A helical minibinder against a 16S rRNA aminocarboxypropyltransferase

Let us begin with a tyrosine, an aromatic ring tipped with a hydroxyl, on a loop of this 16S rRNA aminocarboxypropyltransferase from Nitrososphaerota. Around it, loops and helices combined oily side chains with several acidic ones.

Here is the target sequence: MRAFAFLLNQDDPRKCTALKLIKFGTVIPTRVIKHSMLVLNPFAGEVVCKTDKNLVDSLCVIDCSWNKAQAVLTNYKFLKKGVVRRIPALLAGNPVNYARLGRLSSVESMSACYYVLGEKKFANSLLNKFKWGHTFIELNHDALEDYSAADNRKEVMKIETEYFGNKILENNVY

And here is the starting minibinder, 77 residues long: MSEEEKKLVRKLLIKVMVEFGDKIKSPEDLKEFMKKNLPEELKEAEALLKSNGGSTEEFFSFLERYFEKIFSALKKQ

Structure prediction before any mutation:
Amino acid sequence: MRAFAFLLNQDDPRKCTALKLIKFGTVIPTRVIKHSMLVLNPFAGEVVCKTDKNLVDSLCVIDCSWNKAQAVLTNYKFLKKGVVRRIPALLAGNPVNYARLGRLSSVESMSACYYVLGEKKFANSLLNKFKWGHTFIELNHDALEDYSAADNRKEVMKIETEYFGNKILENNVY
Amino acid sequence: MSEEEKKLVRKLLIKVMVEFGDKIKSPEDLKEFMKKNLPEELKEAEALLKSNGGSTEEFFSFLERYFEKIFSALKKQ
């Protein structure tokens, strides 16, 4: 399925992974969020699981700074359109946030979503544009395989607890 | 070690990295850090591996190789 980015231009452009993917033609910029999109929002109440692919025709990441993410992503009603999901708990592979829980770049979030939905080849192709991209998959391989094999959201959340523990999960945004 | 045992060791490493990752600079640091700061977790992991026929040296050898693989990938960036 196609990948879109809704850009809020809140980050340093040199560090914006969504802009790089747009320049390569891998991701399509959008100013509109459609009801048929799976929309990645770290503050969403529901985690993505493999059956979500039956509800959507495309993926949309909302690219904004982590400094402004809470205010932007919780207050904009039009950003709540579509099938709104969060990524399951994963470690960042990017050099800025290496090994930190839930501090994913846009490309990592998109790749994780495709991986969970079963599009593992495309998930890897997104990351291939980045020298560190392999590190994200290698670091999270076991968790991503388990999340993609889970039958429902309850099982995804159980896997999160097995990998990271409840205390750490409660203190982080995904 | 079996694949199931390797997965358990990788899960332990992930928990250590999440909680203490900014303090661990090398595979050697990881071993000493776990002995000093996580003795009960290390004891539990060793007991599980021994019940499945593994050894402490096999455990640390795998843990260090896995950490080095990840750490080396970051140095190439």
């Amino acid at each position: 399925m196609r990948a879109f980015a809704f850009l809020l231009n809140q980050d340093d452009p040199r560090k914006c992974t969504a802009l790089k993917l747009i320049k390569f033609g891998t991701v399509i910029p959008t100013r509109v969020i459609k009801h048929s999109m799976l929309v990645l929002n770290p503050f969403a109440g529901e985690v993505v699981c493999k059956t979500d692919k039956n509800l959507v025709d495309s993926l949309c990441v909302i690219d904004c700074s982590w400094n402004k993410a809470q205010a932007v992503l919780t207050n904009y009603k039009f950003l709540k359109k579509g099938v709104v999901r969060r990524i399951p708990a994963l470690l960042a592979g990017n050099p800025v946030n290496y090994a930190r829980l839930g501090r994913l770049s846009s490309v990592e979030s998109m790749s994780a979503c495709y991986y969970v939905l079963g599009e593992k080849k495309f998930a890897n192709s997104l990351l291939n544009k980045f020298k560190w991209g392999h590190t994200f998959i290698e670091l999270n391989h076991d968790a991503l395989e388990d999340y993609s094999a889970a039958d429902n959201r309850k099982e995804v959340m159980k896997i999160e607890t097995e990998y990271f523990g409840n205390k750490i999960l409660e203190n982080n945004v995904y | 070690m079996s694949e199931e045992e390797k997965k358990l060791v990788r899960k332990l490493l992930i928990k250590v990295m999440v909680e203490f990752g900014d303090k661990i600079k090398s595979p050697e640091d990881l071993k000493e850090f776990m002995k000093k700061n996580l003795p009960e977790e290390l004891k539990e992991a060793e007991a599980l591996l021994k019940s499945n026929g593994g050894s402490t040296e096999e455990f640390f050898s795998f843990l260090e190789r896995y950490f080095e693989k990840i750490f080396s990938a970051l140095k190439k960036q």

Every structure and binding outcome that follows was predicted, with no affinity measurement behind it. Our tyrosine was Tyr98, and residues numbered above 77 always belong to the target, the rest to the binder. Each variant was built on the best so far, which I call the working design. At the outset, the binder had no reliably modelled position on the target.

1. Against the target, the K7M/I70L/A73L/L74V variant was predicted to perform worse than the starting design. One mutation removed a charge from helix 1, and three reshaped hydrophobic side chains on helix 4. Neither design docked convincingly, so there were no contacts to explain the decline.

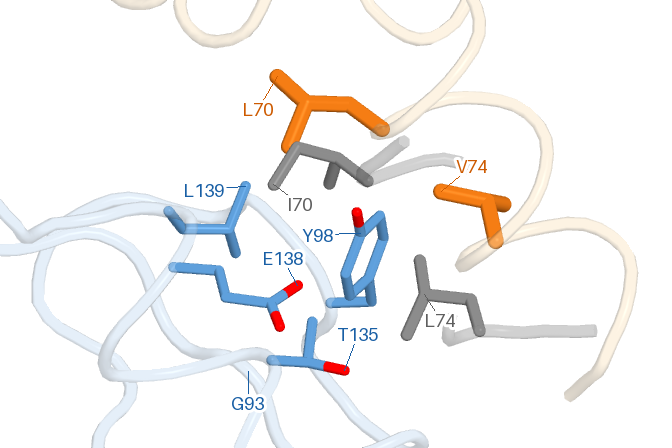
I70L and L74V near target Tyr98, Thr135 and Leu139, with old side chains in gray, new ones in orange and target residues in blue. Each close-up shows one of several predicted models, with close polar atoms joined by dashes; the text counts only contacts that most of the models share.

2. Versus the working design, A73L alone was predicted to bind better. A definite binding arrangement emerged, with Leu73 on helix 4 resting against Thr135 and its backbone hydrogen-bonded to Tyr98. Leucine presumably reached a surface that alanine was too short to cover, a benefit that its three companion mutations had masked in the first variant. A73L was carried forward.

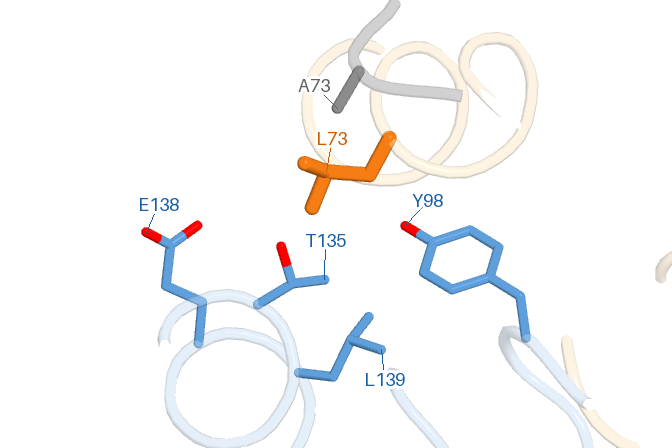
A73L near target Tyr98, Thr135 and Glu138, with the old binder laid onto the new pose.

3. In the prediction, E19Q left the binder holding the target about as tightly. Glu19 on helix 1 had leaned on Ile168, whereas the neutral glutamine made no lasting contact. Meanwhile, Arg10 gained packing against Asp142. The charge at position 19 seemed to matter little, and glutamate stayed.

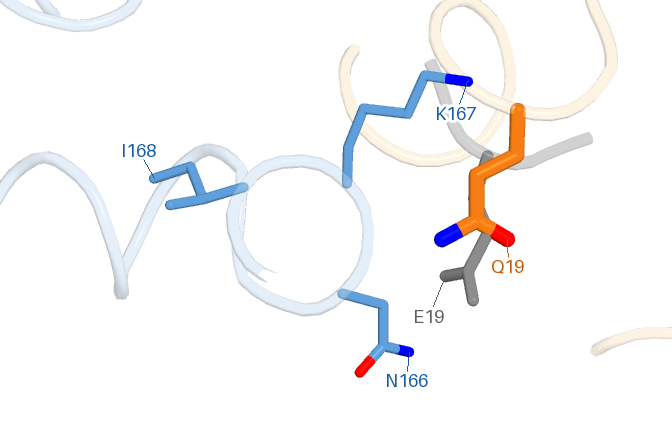
E19Q beside target Asn166, Lys167 and Ile168.

4. For the Q77F variant, predicted binding remained essentially unchanged. The binder's terminal glutamine had lain against Pro95 and Tyr98, and phenylalanine met Trp132 instead. Trading one patch for another apparently brought no net gain, so the mutation was not kept.

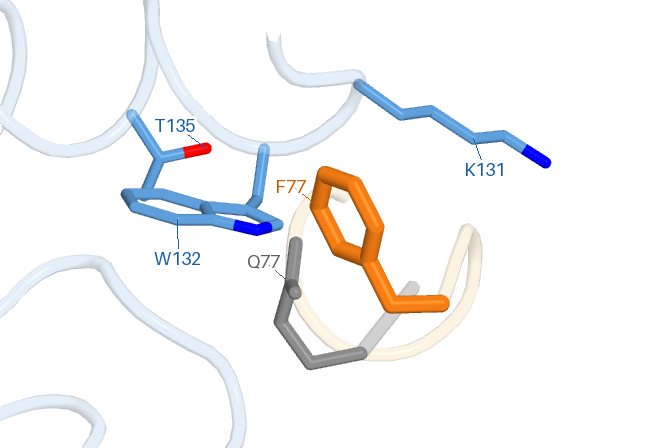
Q77F near target Lys131, Trp132 and Thr135, with the old binder laid onto the new pose.

5. Four changes were made together, K7T/R10L/V18P/L73I, and the computed outcome was a steep decline. The binder no longer docked reliably. On helix 1, Lys7 and Arg10 had formed salt bridges with Asp146 and Asp142, while Val18 had nestled among Leu91, Leu101, Phe164 and Ile168. The variant removed both charges, put a helix-breaking proline at position 18 and altered the side chain beside Thr135. Any of these could have contributed.

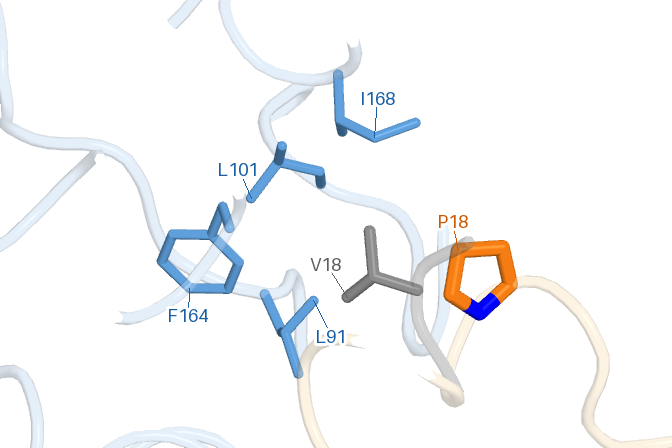
V18P among target Leu91, Leu101, Phe164 and Ile168, with the variant laid onto the earlier design's pose.

6. The I14R/Y66F/K69E/Q77L variant was predicted to perform far worse against the target, again without a dependable pose. Ile14 on helix 1 had sat against Leu91 and Phe164, an oily setting for a charged arginine. Tyr66 and Lys69 on helix 4 had only grazed Glu138, but a glutamate at 69 might have repelled it. Gln77, which had contacted Pro95 and Tyr98, changed too, so no single cause could be singled out.

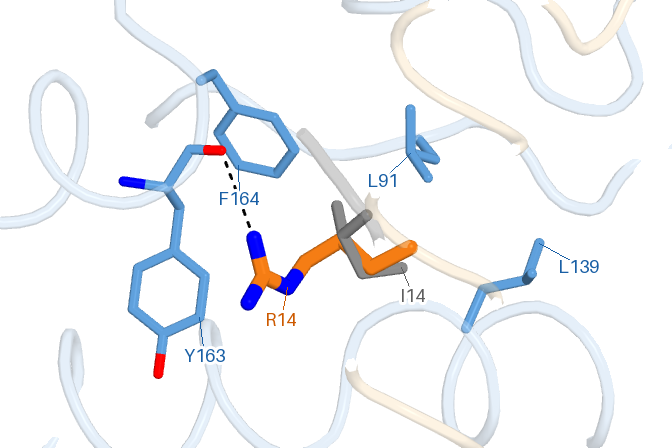
I14R near target Leu91, Leu139, Tyr163 and Phe164.

7. Compared with the working design, L74H was expected to bind better. Leu74 on helix 4 had touched Tyr98 and Ala99, with a backbone hydrogen bond to the tyrosine. Histidine kept only the packing against Tyr98, and the backbone of Ile70 now made a hydrogen bond to it. Perhaps a flat, partly polar ring suited the tyrosine better than a branched aliphatic group. His74 joined the working design.

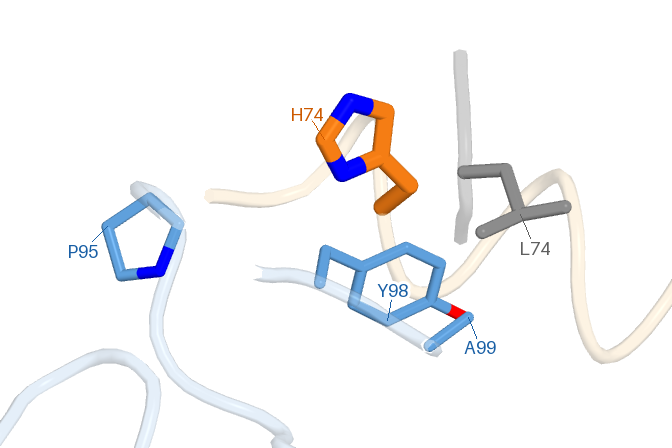
L74H beside target Pro95, Tyr98 and Ala99.

8. By the prediction, V18A left the binder gripping the target far more tightly. Notice that valine and alanine both contacted Phe164, so the visible differences lay elsewhere. Met17 settled against Tyr98, and Tyr66 lay along Glu138 and hydrogen-bonded to its backbone, although the bond from Ile70 to Tyr98 disappeared. Alanine is smaller and favors helices, and it plausibly let both binder helices seat better. V18A was retained.

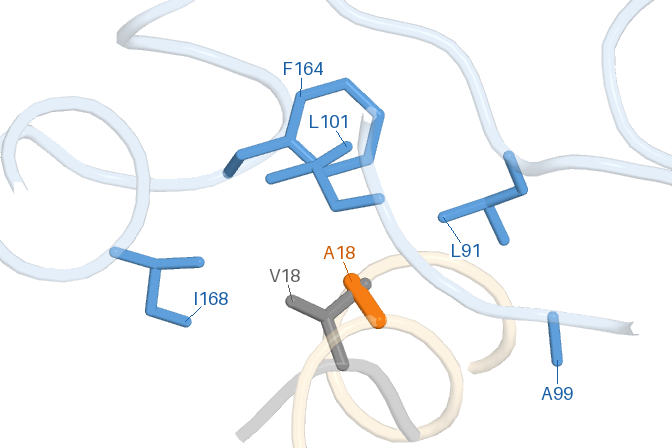
V18A near target Leu91, Leu101, Phe164 and Ile168.

9. For the K15R/L48I/G54N/Y66R variant, predicted binding improved. Lys15 on helix 1 had merely brushed Tyr163 and Phe164, whereas arginine lay properly against Phe164. Arg66 preserved the hydrogen bond to the backbone of Glu138 and added a salt bridge with its side chain. Gln77 also gained a hydrogen bond to Thr135. Position 48 on helix 3 and position 54 in a loop made no consistent target contact before or after. The arginines offered the likeliest explanation, but neither was tested alone, and all four mutations went forward.

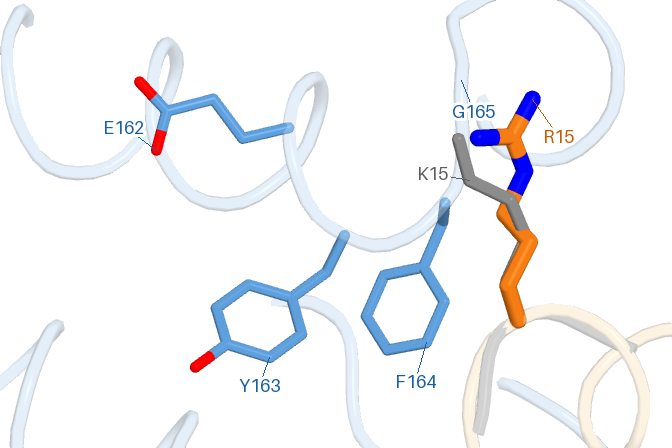
K15R near target Glu162, Tyr163 and Phe164.

10. A single change was made, E64M, and the modelled result was a decline in binding. Neither glutamate nor methionine at this helix 4 position engaged the target. Elsewhere, Arg15 lost its packing against Phe164, but the contacts did not reveal how the two events might be linked. Glu64 stayed.

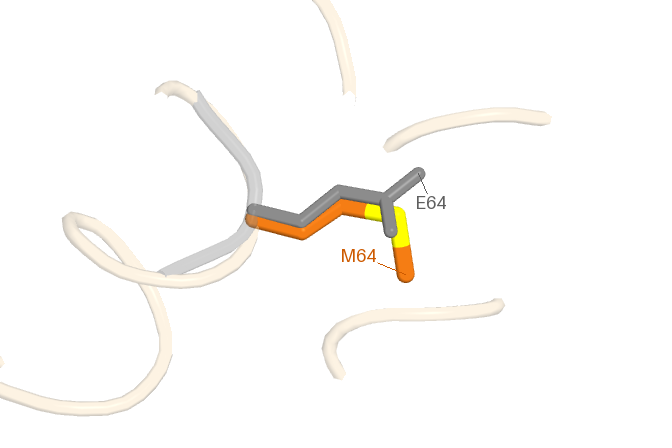
E64M, with no target residue close enough to be drawn.

11. Against the target, the I14G variant was computed to perform far worse than the working design. Isoleucine had contacted Leu91, Leu139 and Phe164, while glycine only skimmed Leu91 and Phe164. Packing was also lost between Arg10 and Asp142, Met17 and Tyr98, and Ile70 and Glu138. New contacts from Ala18 to Leu101 and from the Ile70 backbone to Tyr98 did not compensate. Glycine probably left a hydrophobic hollow unfilled and may have loosened the helix as well.

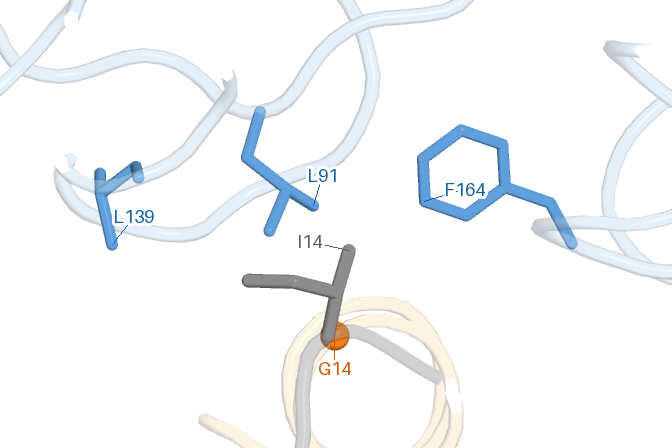
I14G facing target Leu91, Leu139 and Phe164.

12. Versus the working design, G21L was predicted to bind far worse. Both residues at this helix 1 position made only glancing contact with Tyr98 and Ala99, yet the surrounding interface shifted. Ile14 exchanged Leu139 for Tyr163, Met17 exchanged Tyr98 for Leu91, Ala18 reached Leu101, and Arg66 lost its hydrogen bond to the Glu138 backbone. I would infer that a bulky side chain here pushed the binder out of its preferred seat.

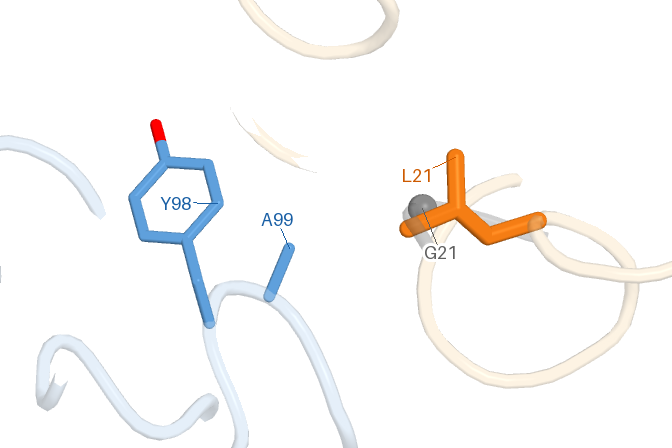
G21L beside target Tyr98 and Ala99.

13. According to the model, G21R/R66Y/I70V/F71L left the binder less tightly bound. Arg21 hydrogen-bonded to the Tyr98 backbone and lay against Ala99 and Arg100, but that brought two positive charges together. Tyr66 gave up both the salt bridge and the hydrogen bond with Glu138. Ile70 had spanned Tyr98, Glu138 and Leu139, whereas valine packed only against Leu139, with a backbone hydrogen bond to Tyr98. Leu71 lost phenylalanine's faint touch on Tyr98, and Arg10 packed less against Asp142. As with G21L, Ile14 left Leu139 and Met17 left Tyr98, which fitted crowding at position 21 without proving it.

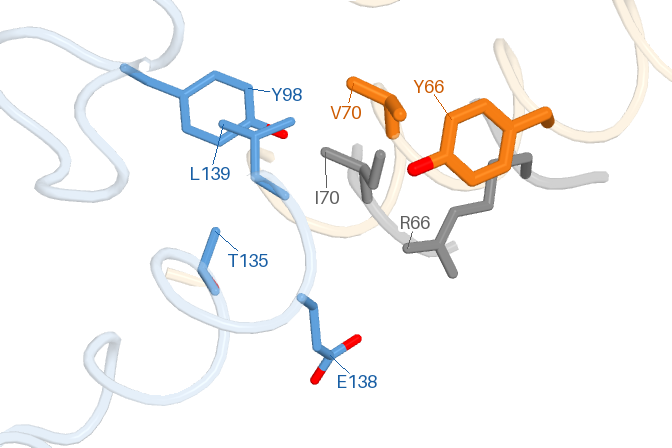
I70V and R66Y near target Tyr98, Glu138 and Leu139.

14. For the R10A/I14F/R15V/H74W variant, predicted binding deteriorated sharply, and no trustworthy pose remained. Alanine could not replace the salt bridge from Arg10 to Asp142, and valine offered less reach than Arg15 toward Phe164. Larger rings may also have crowded the spaces that Ile14 had occupied by Leu91 and Leu139, and His74 by Tyr98. These effects could not be separated.

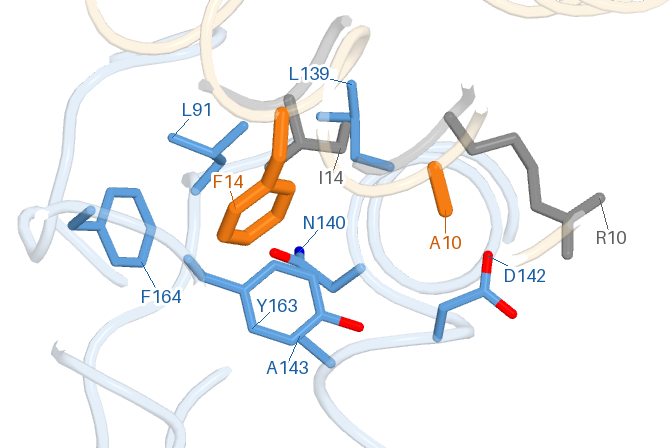
I14F and R10A near target Leu91, Leu139, Asp142 and Phe164.

15. One hydroxyl was added to the binder, through F71Y, and the predicted outcome was no appreciable change. Either ring on helix 4 only just reached Tyr98, so the new polar group apparently had little to offer. Phe71 was left in place.

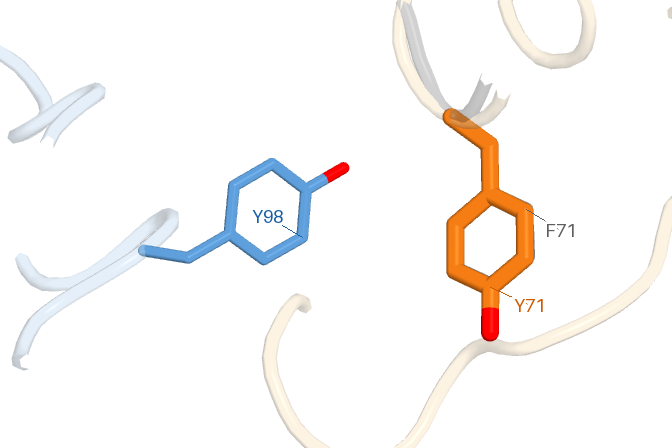
F71Y beside target Tyr98.

16. The R10E/K11E/R15Y/A18S variant was expected to perform far worse against the target, and it failed to dock convincingly. Arg10 had paired with Asp142, and Lys11 had rested against Glu162 and Tyr163, so both charge reversals put acids near acids. Arg15 and Ala18, both in contact with Phe164, were replaced as well. Repulsion was a plausible cause, though not an isolated one.

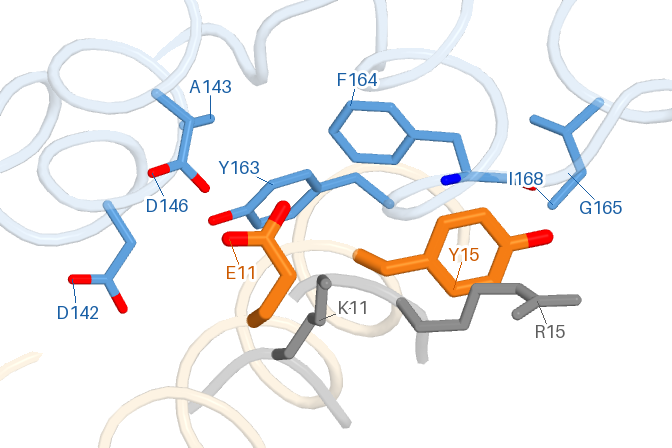
K11E and R15Y near target Asp146, Tyr163 and Phe164, with the variant laid onto the earlier design's pose.

The best design overall was therefore variant 9, carrying K15R/V18A/L48I/G54N/Y66R/A73L/L74H. It had a confidently modelled interface and was predicted to bind far better than the start.

Here is its sequence: MSEEEKKLVRKLLIRVMAEFGDKIKSPEDLKEFMKKNLPEELKEAEAILKSNGNSTEEFFSFLERRFEKIFSLHKKQ

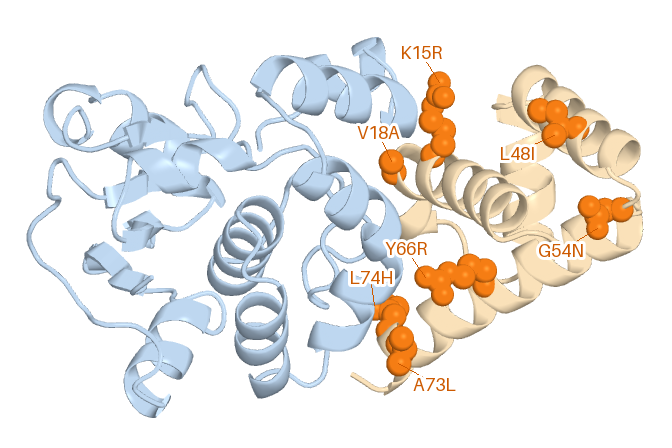
The whole final complex, with the target in pale blue, the binder in pale orange and side chains that differ from the start as orange spheres.

So what did this target want? The predictions favored an interface carried by helices 1 and 4. On helix 1, that meant a branched hydrophobic Ile14 against Leu91, Leu139 and Phe164, a small Ala18 beside Phe164, and a minimal Gly21 near Tyr98. Met17, Ile70 and the His74 ring gathered around that tyrosine, while Leu73 covered His134, Thr135 and Glu138.

Around this core, the favored design matched the target's charges: Lys7 to Asp146, Arg10 to Asp142, Arg66 and Lys69 to Glu138, and Asp22 to Arg100. Lys11 lay by Glu162, and Arg15 by Phe164. None of these residues was tested alone, so their individual value remained uncertain. Positions 19, 71 and 77 each tolerated the one substitution tried there in isolation.

The predictions argued against emptying position 14, adding bulk at 21, or keeping valine rather than alanine at 18. More tentatively, they disfavored removing or reversing the positive charges facing the target's acids. And as E64M showed, even a position away from the target could not be assumed free to change.